Interviewer: The target is the uncharacterized 12.4 kDa protein from the nrdA-td intergenic region of Enterobacteria phage T4: MTNYSSVGRLCRVVNKYKSDFDVNIHRGTFWGNYVGKDAGSREAAIELFKKDFIRRIKSGEITKAHLEPLRGMRLGCTCKPKPCHGDIIAHIVNRLFKDDFQVEDLCN

The starting antibody Fv, numbered sequentially along each chain, is: VH: QVQLVQSGAEVKKPGASVKVSCKAFGYISIFDGIHWVRQAPGQGLEWVGWIIPLDGRTKYAQKFQGRVTMTRDTSISTAYMELSRLRSDDTAVYYCARTMAFKGVGGFDVWGQGTMVTVSS VL: DIQMTQSPSSVSASVGDRVTIACRASQDIELELNWYQQRPGKAPQLLIYAADKLQSGVPSRFSGSGSGTDFTLTINSLQPEDFATYYCQQDDSDPWTFGGGTKLEIK

Co-folded model of the target and the binder:
Amino acid sequence: MTNYSSVGRLCRVVNKYKSDFDVNIHRGTFWGNYVGKDAGSREAAIELFKKDFIRRIKSGEITKAHLEPLRGMRLGCTCKPKPCHGDIIAHIVNRLFKDDFQVEDLCN
Amino acid sequence: QVQLVQSGAEVKKPGASVKVSCKAFGYISIFDGIHWVRQAPGQGLEWVGWIIPLDGRTKYAQKFQGRVTMTRDTSISTAYMELSRLRSDDTAVYYCARTMAFKGVGGFDVWGQGTMVTVSS
Amino acid sequence: DIQMTQSPSSVSASVGDRVTIACRASQDIELELNWYQQRPGKAPQLLIYAADKLQSGVPSRFSGSGSGTDFTLTINSLQPEDFATYYCQQDDSDPWTFGGGTKLEIK
């Protein structure tokens, strides 16, 4: 079994119980949703994650070099088909590596 | 070959502190979680906490909050656990272990060899 | 905190036997359950993750099953090297917690 990334394939979230996956996005790794732990709803937890993730990217705490390994990867969550913070990660990764898109273009 | 190598055994008196190191060899990512798990003699396994090497973020089990500090030095691929105000019931083997961010594996797939910490008066 | 209860605490068996070990979580953890083997004087080793997925290099005589709160580790056709202590562990939410262990002894 190997991780793979192909040109043109999008970063995306899969349900890790129903699919092989490439990246563990649970708490206990860098990709976990720590800021949303005590939010009052799933939507609130995801929004807190989004704001914090974008902030860390814009500040340089998370660089494009850190995000590049996620290109084309399947992010494993337990939540799908429900929304999760992995959707934010996948969306931003897919946006950041398009031609002419810059970190400064991210909406907070 | 992936390997976690820990510092040697320690003997301490009550009230002292101990700092255990865990050095990574081979492919271990700064995105991985480095966990600490202890085992008192003849007893089961108890999670102490984790650190994420990339940003230094930590989480500690409540019973250790205020007495444990986990740090890392990414330039030498090493994580540390320091436990202060030691008591006799802190006598245990302390393991470091990692949770892999990439490759779709769960659990603690690599463990250090363990560090025996003995606290005696 | 999620409490993990293992049973039995010990079992005696012979080479060639089939053994099952139970693990119960105090709340629904879906499939976030791992199994470890610990030989005397050694660090634990991952056997199974996500309830039923076999870690690379682990013999196929080991298998896991269950979901929600009730989980089982099965060892078919015991070998001499299988006499060890086995732990379940949940990684659904921190603090990560372990079962009390099951010591598998030669009969």

Designer: All the structures and binding effects here are computed predictions, and none is measured.

Interviewer: The first round pairs heavy-chain G33->N with light-chain E32->F. What happens?

Designer: G33 makes a backbone hydrogen bond with target G28, while E32 forms a salt bridge with target K16 and hydrogen-bonds to Y17. The pair is predicted to weaken binding greatly. No reliable bound arrangement emerges, so neither mutation can be singled out, and the start remains the incumbent.

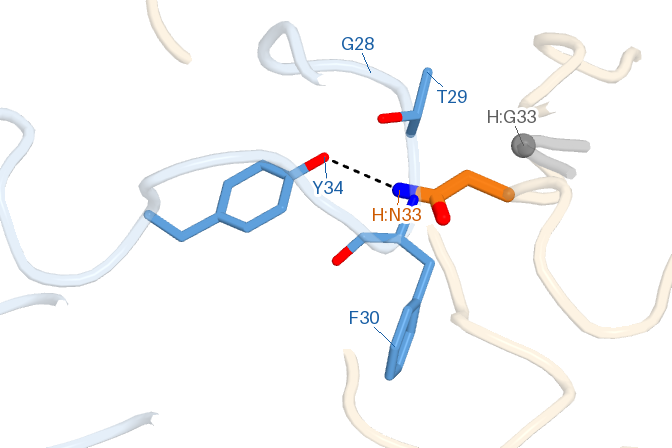
Heavy-chain G33->N near target G28, T29, F30 and Y34, with the old side chain gray, the new one orange and target residues blue. Each close-up shows one of several predicted models, with close polar atoms joined by dashes; only those that persist from model to model count as bonds in the text.

Interviewer: What about light-chain E30->T and E32->I?

Designer: Both glutamates hydrogen-bond to target Y17 and lie against it, and E32 also pairs with target K16. The change is computed to be unfavorable. T30 has no lasting contact, and I32 only rests against target Y17 and T78. Nonpolar contact seems a poor substitute for these polar bonds.

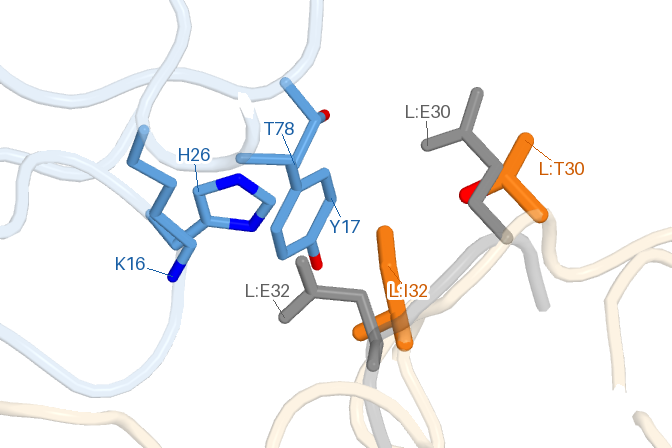
Light-chain E30->T and E32->I beside target K16, Y17, H26 and T78.

Interviewer: And heavy-chain A101->Y by itself?

Designer: A101, in CDR-H3, touches target T29 and bonds backbone to backbone with N24. Tyrosine is predicted to weaken binding. It keeps those contacts and reaches target V23 and W31, but neighboring heavy-chain F102 loses target V23, P69 and L70. The new ring probably crowds F102 out of its hydrophobic patch.

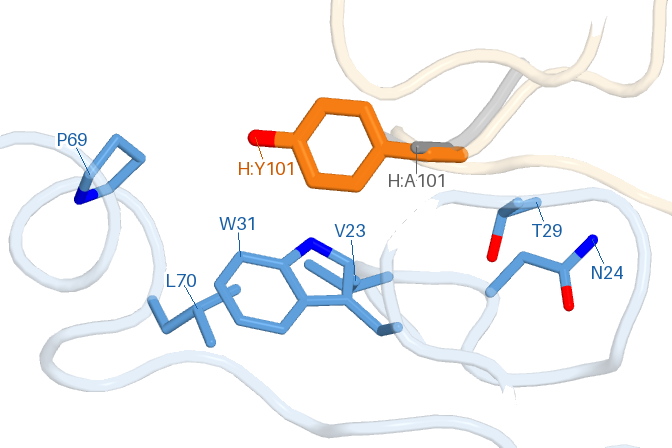
Heavy-chain A101->Y among target V23, N24, T29, W31, P69 and L70.

Interviewer: Suppose heavy-chain A101->N comes with G104->E in the same loop.

Designer: Both original residues make backbone hydrogen bonds, A101 to target N24 and G104 to target D22. This is computed to be strongly unfavorable, and the antibody has no dependable placement. Larger polar side chains may disturb the close backbone pairing, though there are no contacts to confirm that.

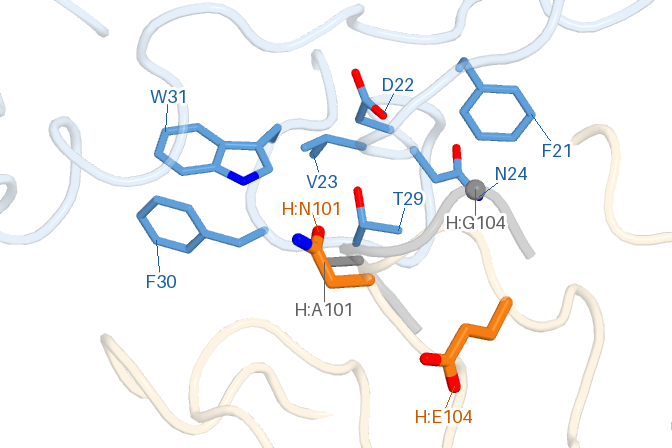
Heavy-chain A101->N and G104->E, with target F21, D22, N24 and T29.

Interviewer: How do heavy-chain R57->D and V105->Y fare with light-chain E32->Y?

Designer: R57 lies against target Y34, near the like-charged R56. V105 grazes target F21 and N24, and E32 holds target K16 and Y17. Together the mutations are predicted to weaken binding. Y105 meets target K16 and F21, and Y32 bonds to target H26 and T78, but D57 finds no stable partner. The gains apparently fail to repay the losses, which include the salt bridge to K16 and the backbone bonds of heavy-chain G33 and G104.

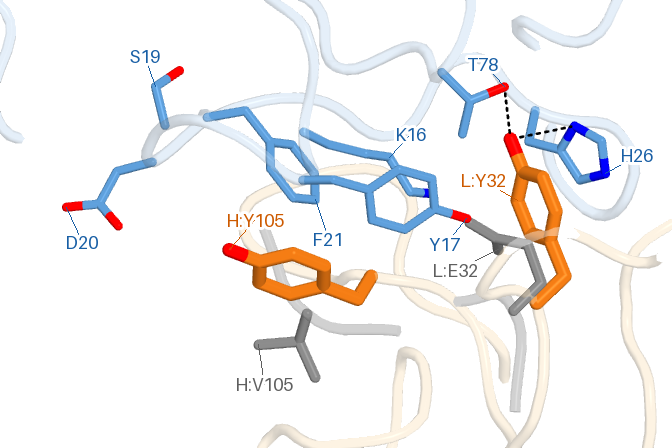
Light-chain E32->Y and heavy-chain V105->Y near target K16, Y17, F21, H26 and T78.

Interviewer: Next come heavy-chain A101->F, F102->M and V105->D.

Designer: A101 contacts target N24 and T29, F102 covers target V23, P69 and L70, and V105 makes only glancing contact. The combination is computed to be highly unfavorable, with no trustworthy bound structure. Bulk at 101 is a suspect, given the tyrosine result, but the three effects cannot be separated.

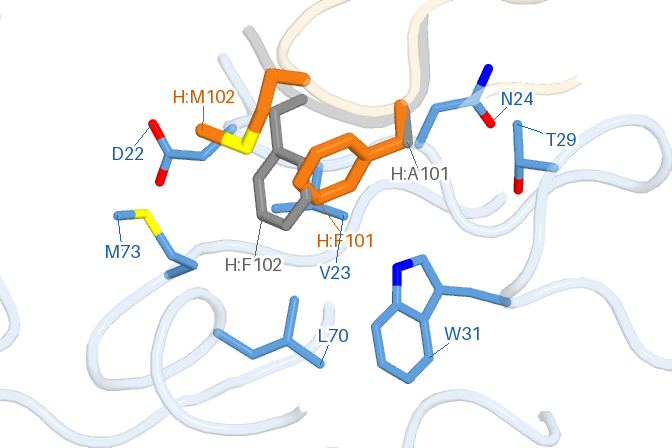
Heavy-chain A101->F and F102->M, with target V23, N24, T29, W31 and L70.

Interviewer: What does light-chain L31->K do?

Designer: L31, in CDR-L1, leans on target Y17 and hydrogen-bonds to it through the backbone. Lysine is predicted to strengthen binding slightly, and this variant becomes the incumbent. It makes the same contacts, so they leave the small gain unexplained.

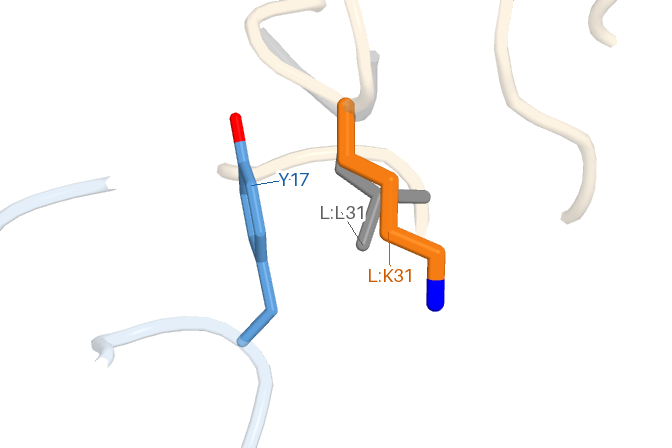
Light-chain L31->K beside target Y17.

Interviewer: On that background, what about heavy-chain T99->Y?

Designer: T99 only brushes target N24, G28 and T29. Predicted binding is about unchanged, so the incumbent stays. Tyrosine presses against all three and hydrogen-bonds to N24, but salt bridges disappear between heavy-chain D55 and target R56, and between light-chain D94 and target R27. The gains and losses may cancel.

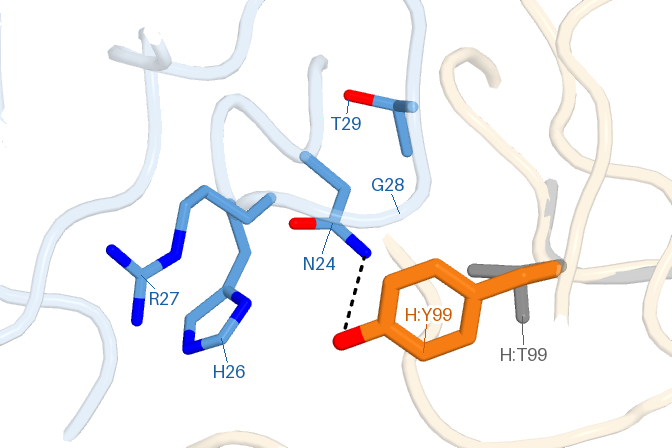
Heavy-chain T99->Y near target N24, G28 and T29.

Interviewer: Take heavy-chain I52->D and K103->W, plus light-chain E30->W.

Designer: I52 sits against target T29 and F30, K103 pairs its backbone with target D22, and E30 now contacts target Y17 and T78. The set is predicted to weaken binding severely, and its placement on the target is uncertain. Putting a charge against the ring of F30 could be costly, but either tryptophan might also contribute.

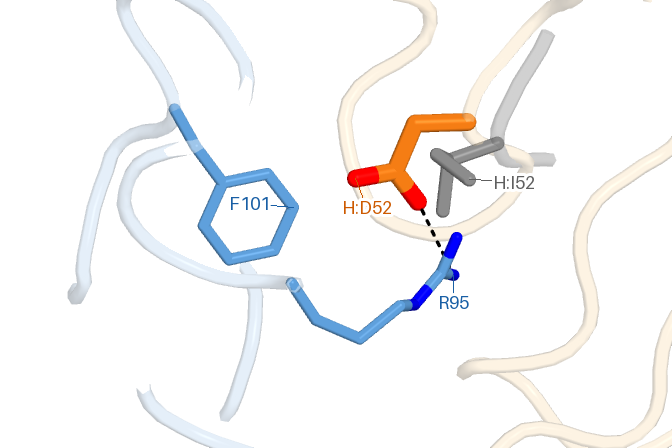
Heavy-chain I52->D with target R95 and F101, the old binder superposed on the new pose.

Interviewer: What if heavy-chain G33->N is paired with light-chain E32->D?

Designer: G33 has its backbone bond to target G28, and E32 contacts target K16, Y17 and T78. This pairing is computed to be unfavorable. D32 keeps the salt bridge, and N33 bonds to the target backbone at G28 and F30. However, heavy-chain I52, L54 and D55 each lose some packing, which suggests that a side chain at 33 nudges CDR-H2 aside. Neither mutation is tested alone.

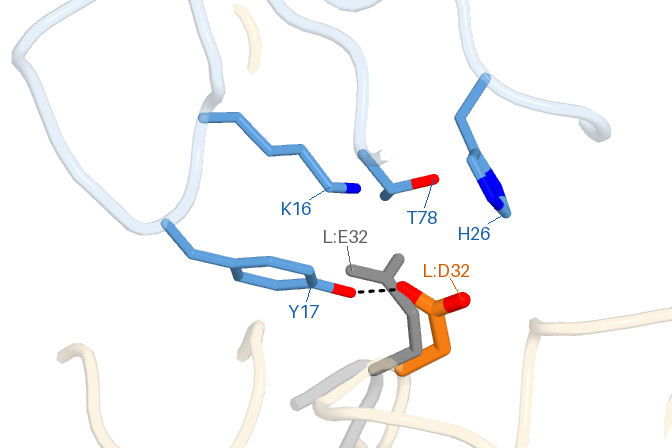
Light-chain E32->D among target K16, Y17, H26 and T78.

Interviewer: And heavy-chain A101->Y with light-chain D92->W?

Designer: A101 holds target N24 and T29, whereas D92 hardly reaches target R27. Binding is predicted to weaken. W92 gains a backbone hydrogen bond to R27, but Y101 again settles on target V23 and W31 while heavy-chain F102 loses target V23 and P69. That fits the same crowding explanation.

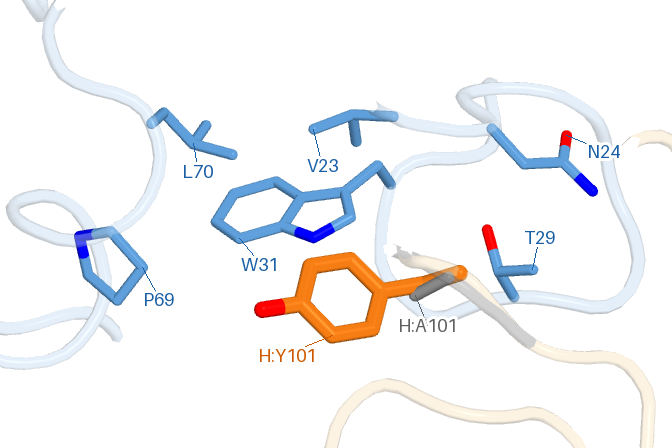
Heavy-chain A101->Y with target V23, T29, W31, P69 and L70.

Interviewer: How about heavy-chain D32->L and light-chain D94->W?

Designer: D32 skims target G28, and D94 forms a salt bridge with target R27. The result is computed to be very unfavorable. L32 touches target T29 and W94 meets target K37, but the bridge is gone, as is the backbone bond from heavy-chain A101 to target N24. The disturbance seems to spread into CDR-H3.

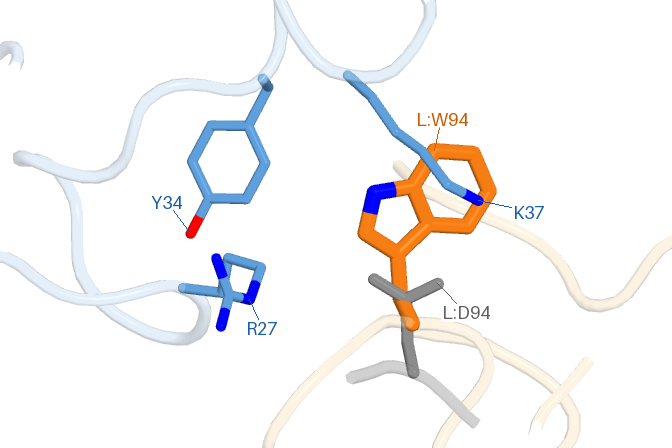
Light-chain D94->W near target R27, Y34 and K37.

Interviewer: The next round combines heavy-chain T99->Y and M100->R with light-chain Q55->H.

Designer: T99 and M100 lightly touch the target around N24 and T29, and Q55 has no consistent contact. The trio is predicted to strengthen binding and becomes the incumbent. Y99 fits against target N24, G28 and T29, and both Y99 and the R100 backbone hydrogen-bond to N24. H55 still lacks a steady partner. Since Y99 alone changes little, the gain presumably needs one or both of its companions.

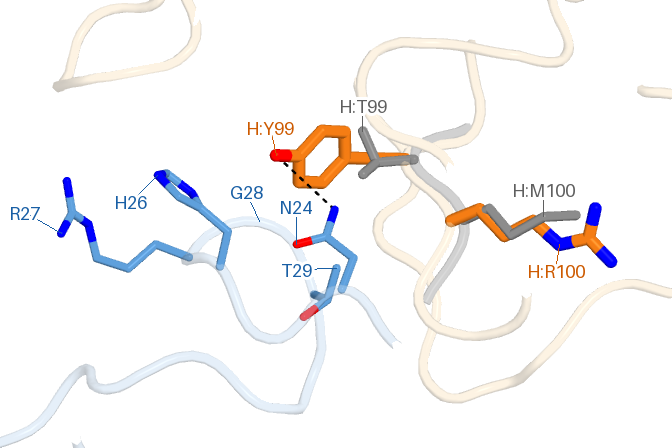
Heavy-chain T99->Y and M100->R beside target N24, G28 and T29.

Interviewer: What follows from heavy-chain D55->I?

Designer: D55, in CDR-H2, rests on target F30 and forms a salt bridge with R56. This single mutation is predicted to weaken binding sharply. Isoleucine still touches F30 but cannot pair with the arginine, so the negative charge probably matters. The bridge may not be the whole story, because it also vanishes with T99->Y alone at no net cost.

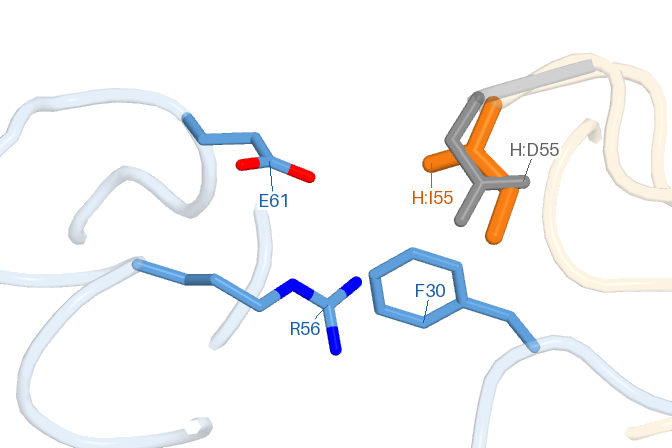
Heavy-chain D55->I among target F30, R56 and E61.

Interviewer: And heavy-chain G104->E on its own?

Designer: G104 shares a backbone hydrogen bond with target D22. Glutamate is computed to be unfavorable. It loses that bond and lies against target D20 and F21, while heavy-chain D55 loses its salt bridge. Repulsion between the new carboxylate and target D20 is a plausible cause.

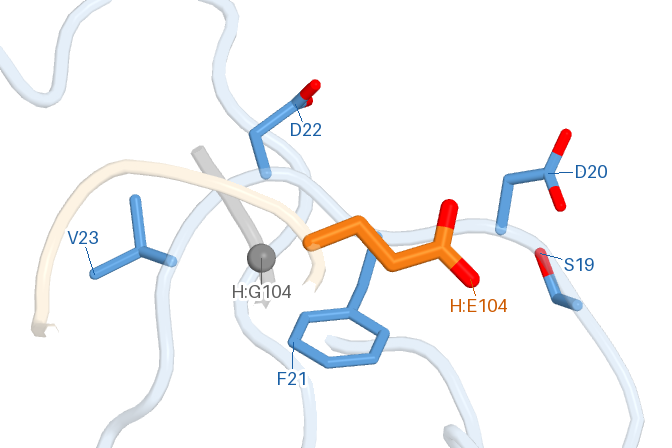
Heavy-chain G104->E near target D20, F21 and D22.

Interviewer: What about its neighbor, with heavy-chain K103->S?

Designer: K103 also holds target D22 through its backbone. The swap is computed to be roughly neutral and is not kept. Serine preserves that bond, suggesting that the long, charged side chain adds little here.

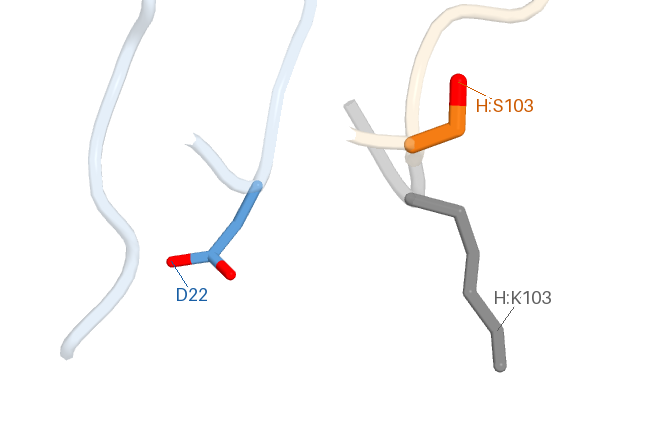
Heavy-chain K103->S beside target D22.

Interviewer: And heavy-chain K103->S together with G104->S?

Designer: Both positions start with backbone bonds to target D22. The pair is computed to be slightly favorable and joins the incumbent. S103 keeps its bond, S104 trades its own for contact with target F21, and light-chain D94 regains its salt bridge to target R27. As S103 alone is neutral, S104 likely tips the balance, perhaps by reaching F21 without bringing a charge near target D20.

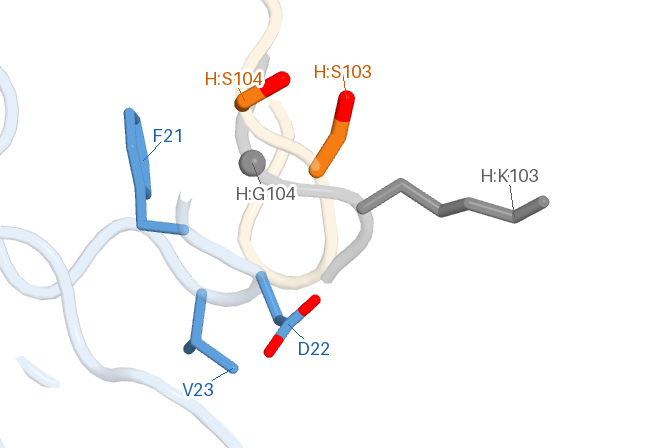
Heavy-chain K103->S and G104->S with target F21, D22 and V23.

Interviewer: Consider heavy-chain Y99->V with light-chain D92->Y and S93->G.

Designer: Y99 bonds to target N24 and covers G28 and T29. The D92 backbone bonds to target H26, and S93 grazes target H26 and R27. Predicted binding hardly moves, and the incumbent stands. V99 retains only target T29, while Y92 and G93 just brush R27. New contacts, such as a bond from heavy-chain H35 to target G28, may compensate.

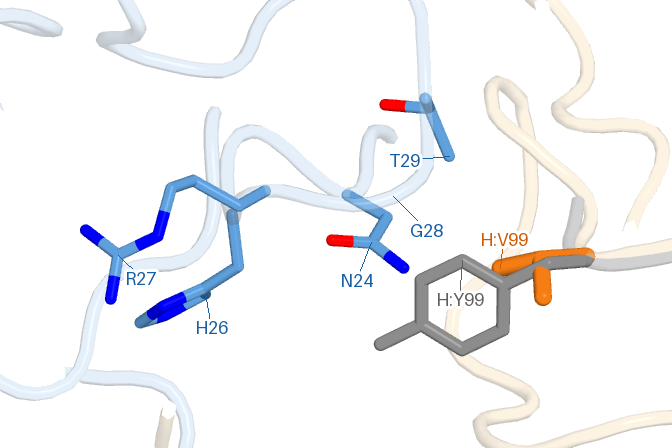
Heavy-chain Y99->V near target N24, G28 and T29.

Interviewer: What does heavy-chain L54->A do?

Designer: L54 lies against target F30 and H66. Alanine is predicted to leave binding much the same, so it is not carried forward. It keeps F30 and gives up H66, which suggests that the longer reach is dispensable.

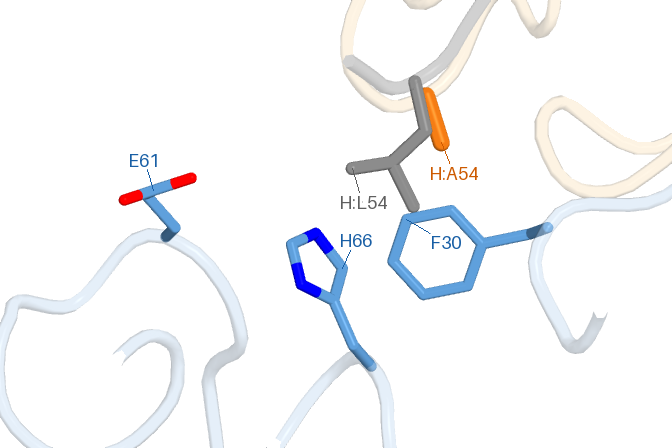
Heavy-chain L54->A among target F30, E61 and H66.

Interviewer: Which design ranks highest overall?

Designer: The one carrying heavy-chain T99->Y, M100->R, K103->S and G104->S, with light-chain L31->K and Q55->H. Together they are predicted to strengthen binding greatly over the start, and the interface is modelled with confidence. Its sequence is: VH: QVQLVQSGAEVKKPGASVKVSCKAFGYISIFDGIHWVRQAPGQGLEWVGWIIPLDGRTKYAQKFQGRVTMTRDTSISTAYMELSRLRSDDTAVYYCARYRAFSSVGGFDVWGQGTMVTVSS VL: DIQMTQSPSSVSASVGDRVTIACRASQDIEKELNWYQQRPGKAPQLLIYAADKLHSGVPSRFSGSGSGTDFTLTINSLQPEDFATYYCQQDDSDPWTFGGGTKLEIK

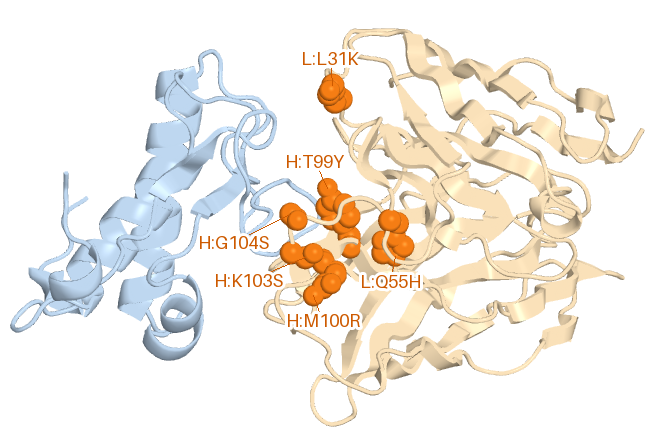
The whole final complex, with the target pale blue, the binder pale orange and side chains that differ from the start as orange spheres.

Interviewer: So what does this target want from a binder?

Designer: The predictions favor a CDR-H3 whose backbone pairs with target D22 and N24. Heavy-chain 101 is best kept small, apparently leaving F102 room on the hydrophobic patch of target V23, W31, P69 and L70. Small, uncharged residues suit heavy-chain 104, and serine serves at 103. Heavy-chain Y99 and R100 are favored as a group with light-chain H55, although the tyrosine does not look essential.

Around target G28 to F30, the favored designs keep an aromatic heavy-chain F31, a glycine at 33 and a hydrophobic I52, while position 54 tolerates trimming. Heavy-chain W50 and light-chain W96 add packing, though they, like F31, are never varied. Acidic side chains face the target's basic ones: heavy-chain D55 meets R56, light-chain E32 meets K16, and light-chain D94 meets R27 and K37. Light-chain 30 to 32 also cradle target Y17.

The predictions argue against bulk at heavy-chain 101, a negative charge at 104, and trading those acids for hydrophobic residues, most clearly at heavy-chain 55, where the mutation stands alone. A larger side chain often adds contacts of its own, but these have to be weighed against what its neighbors lose.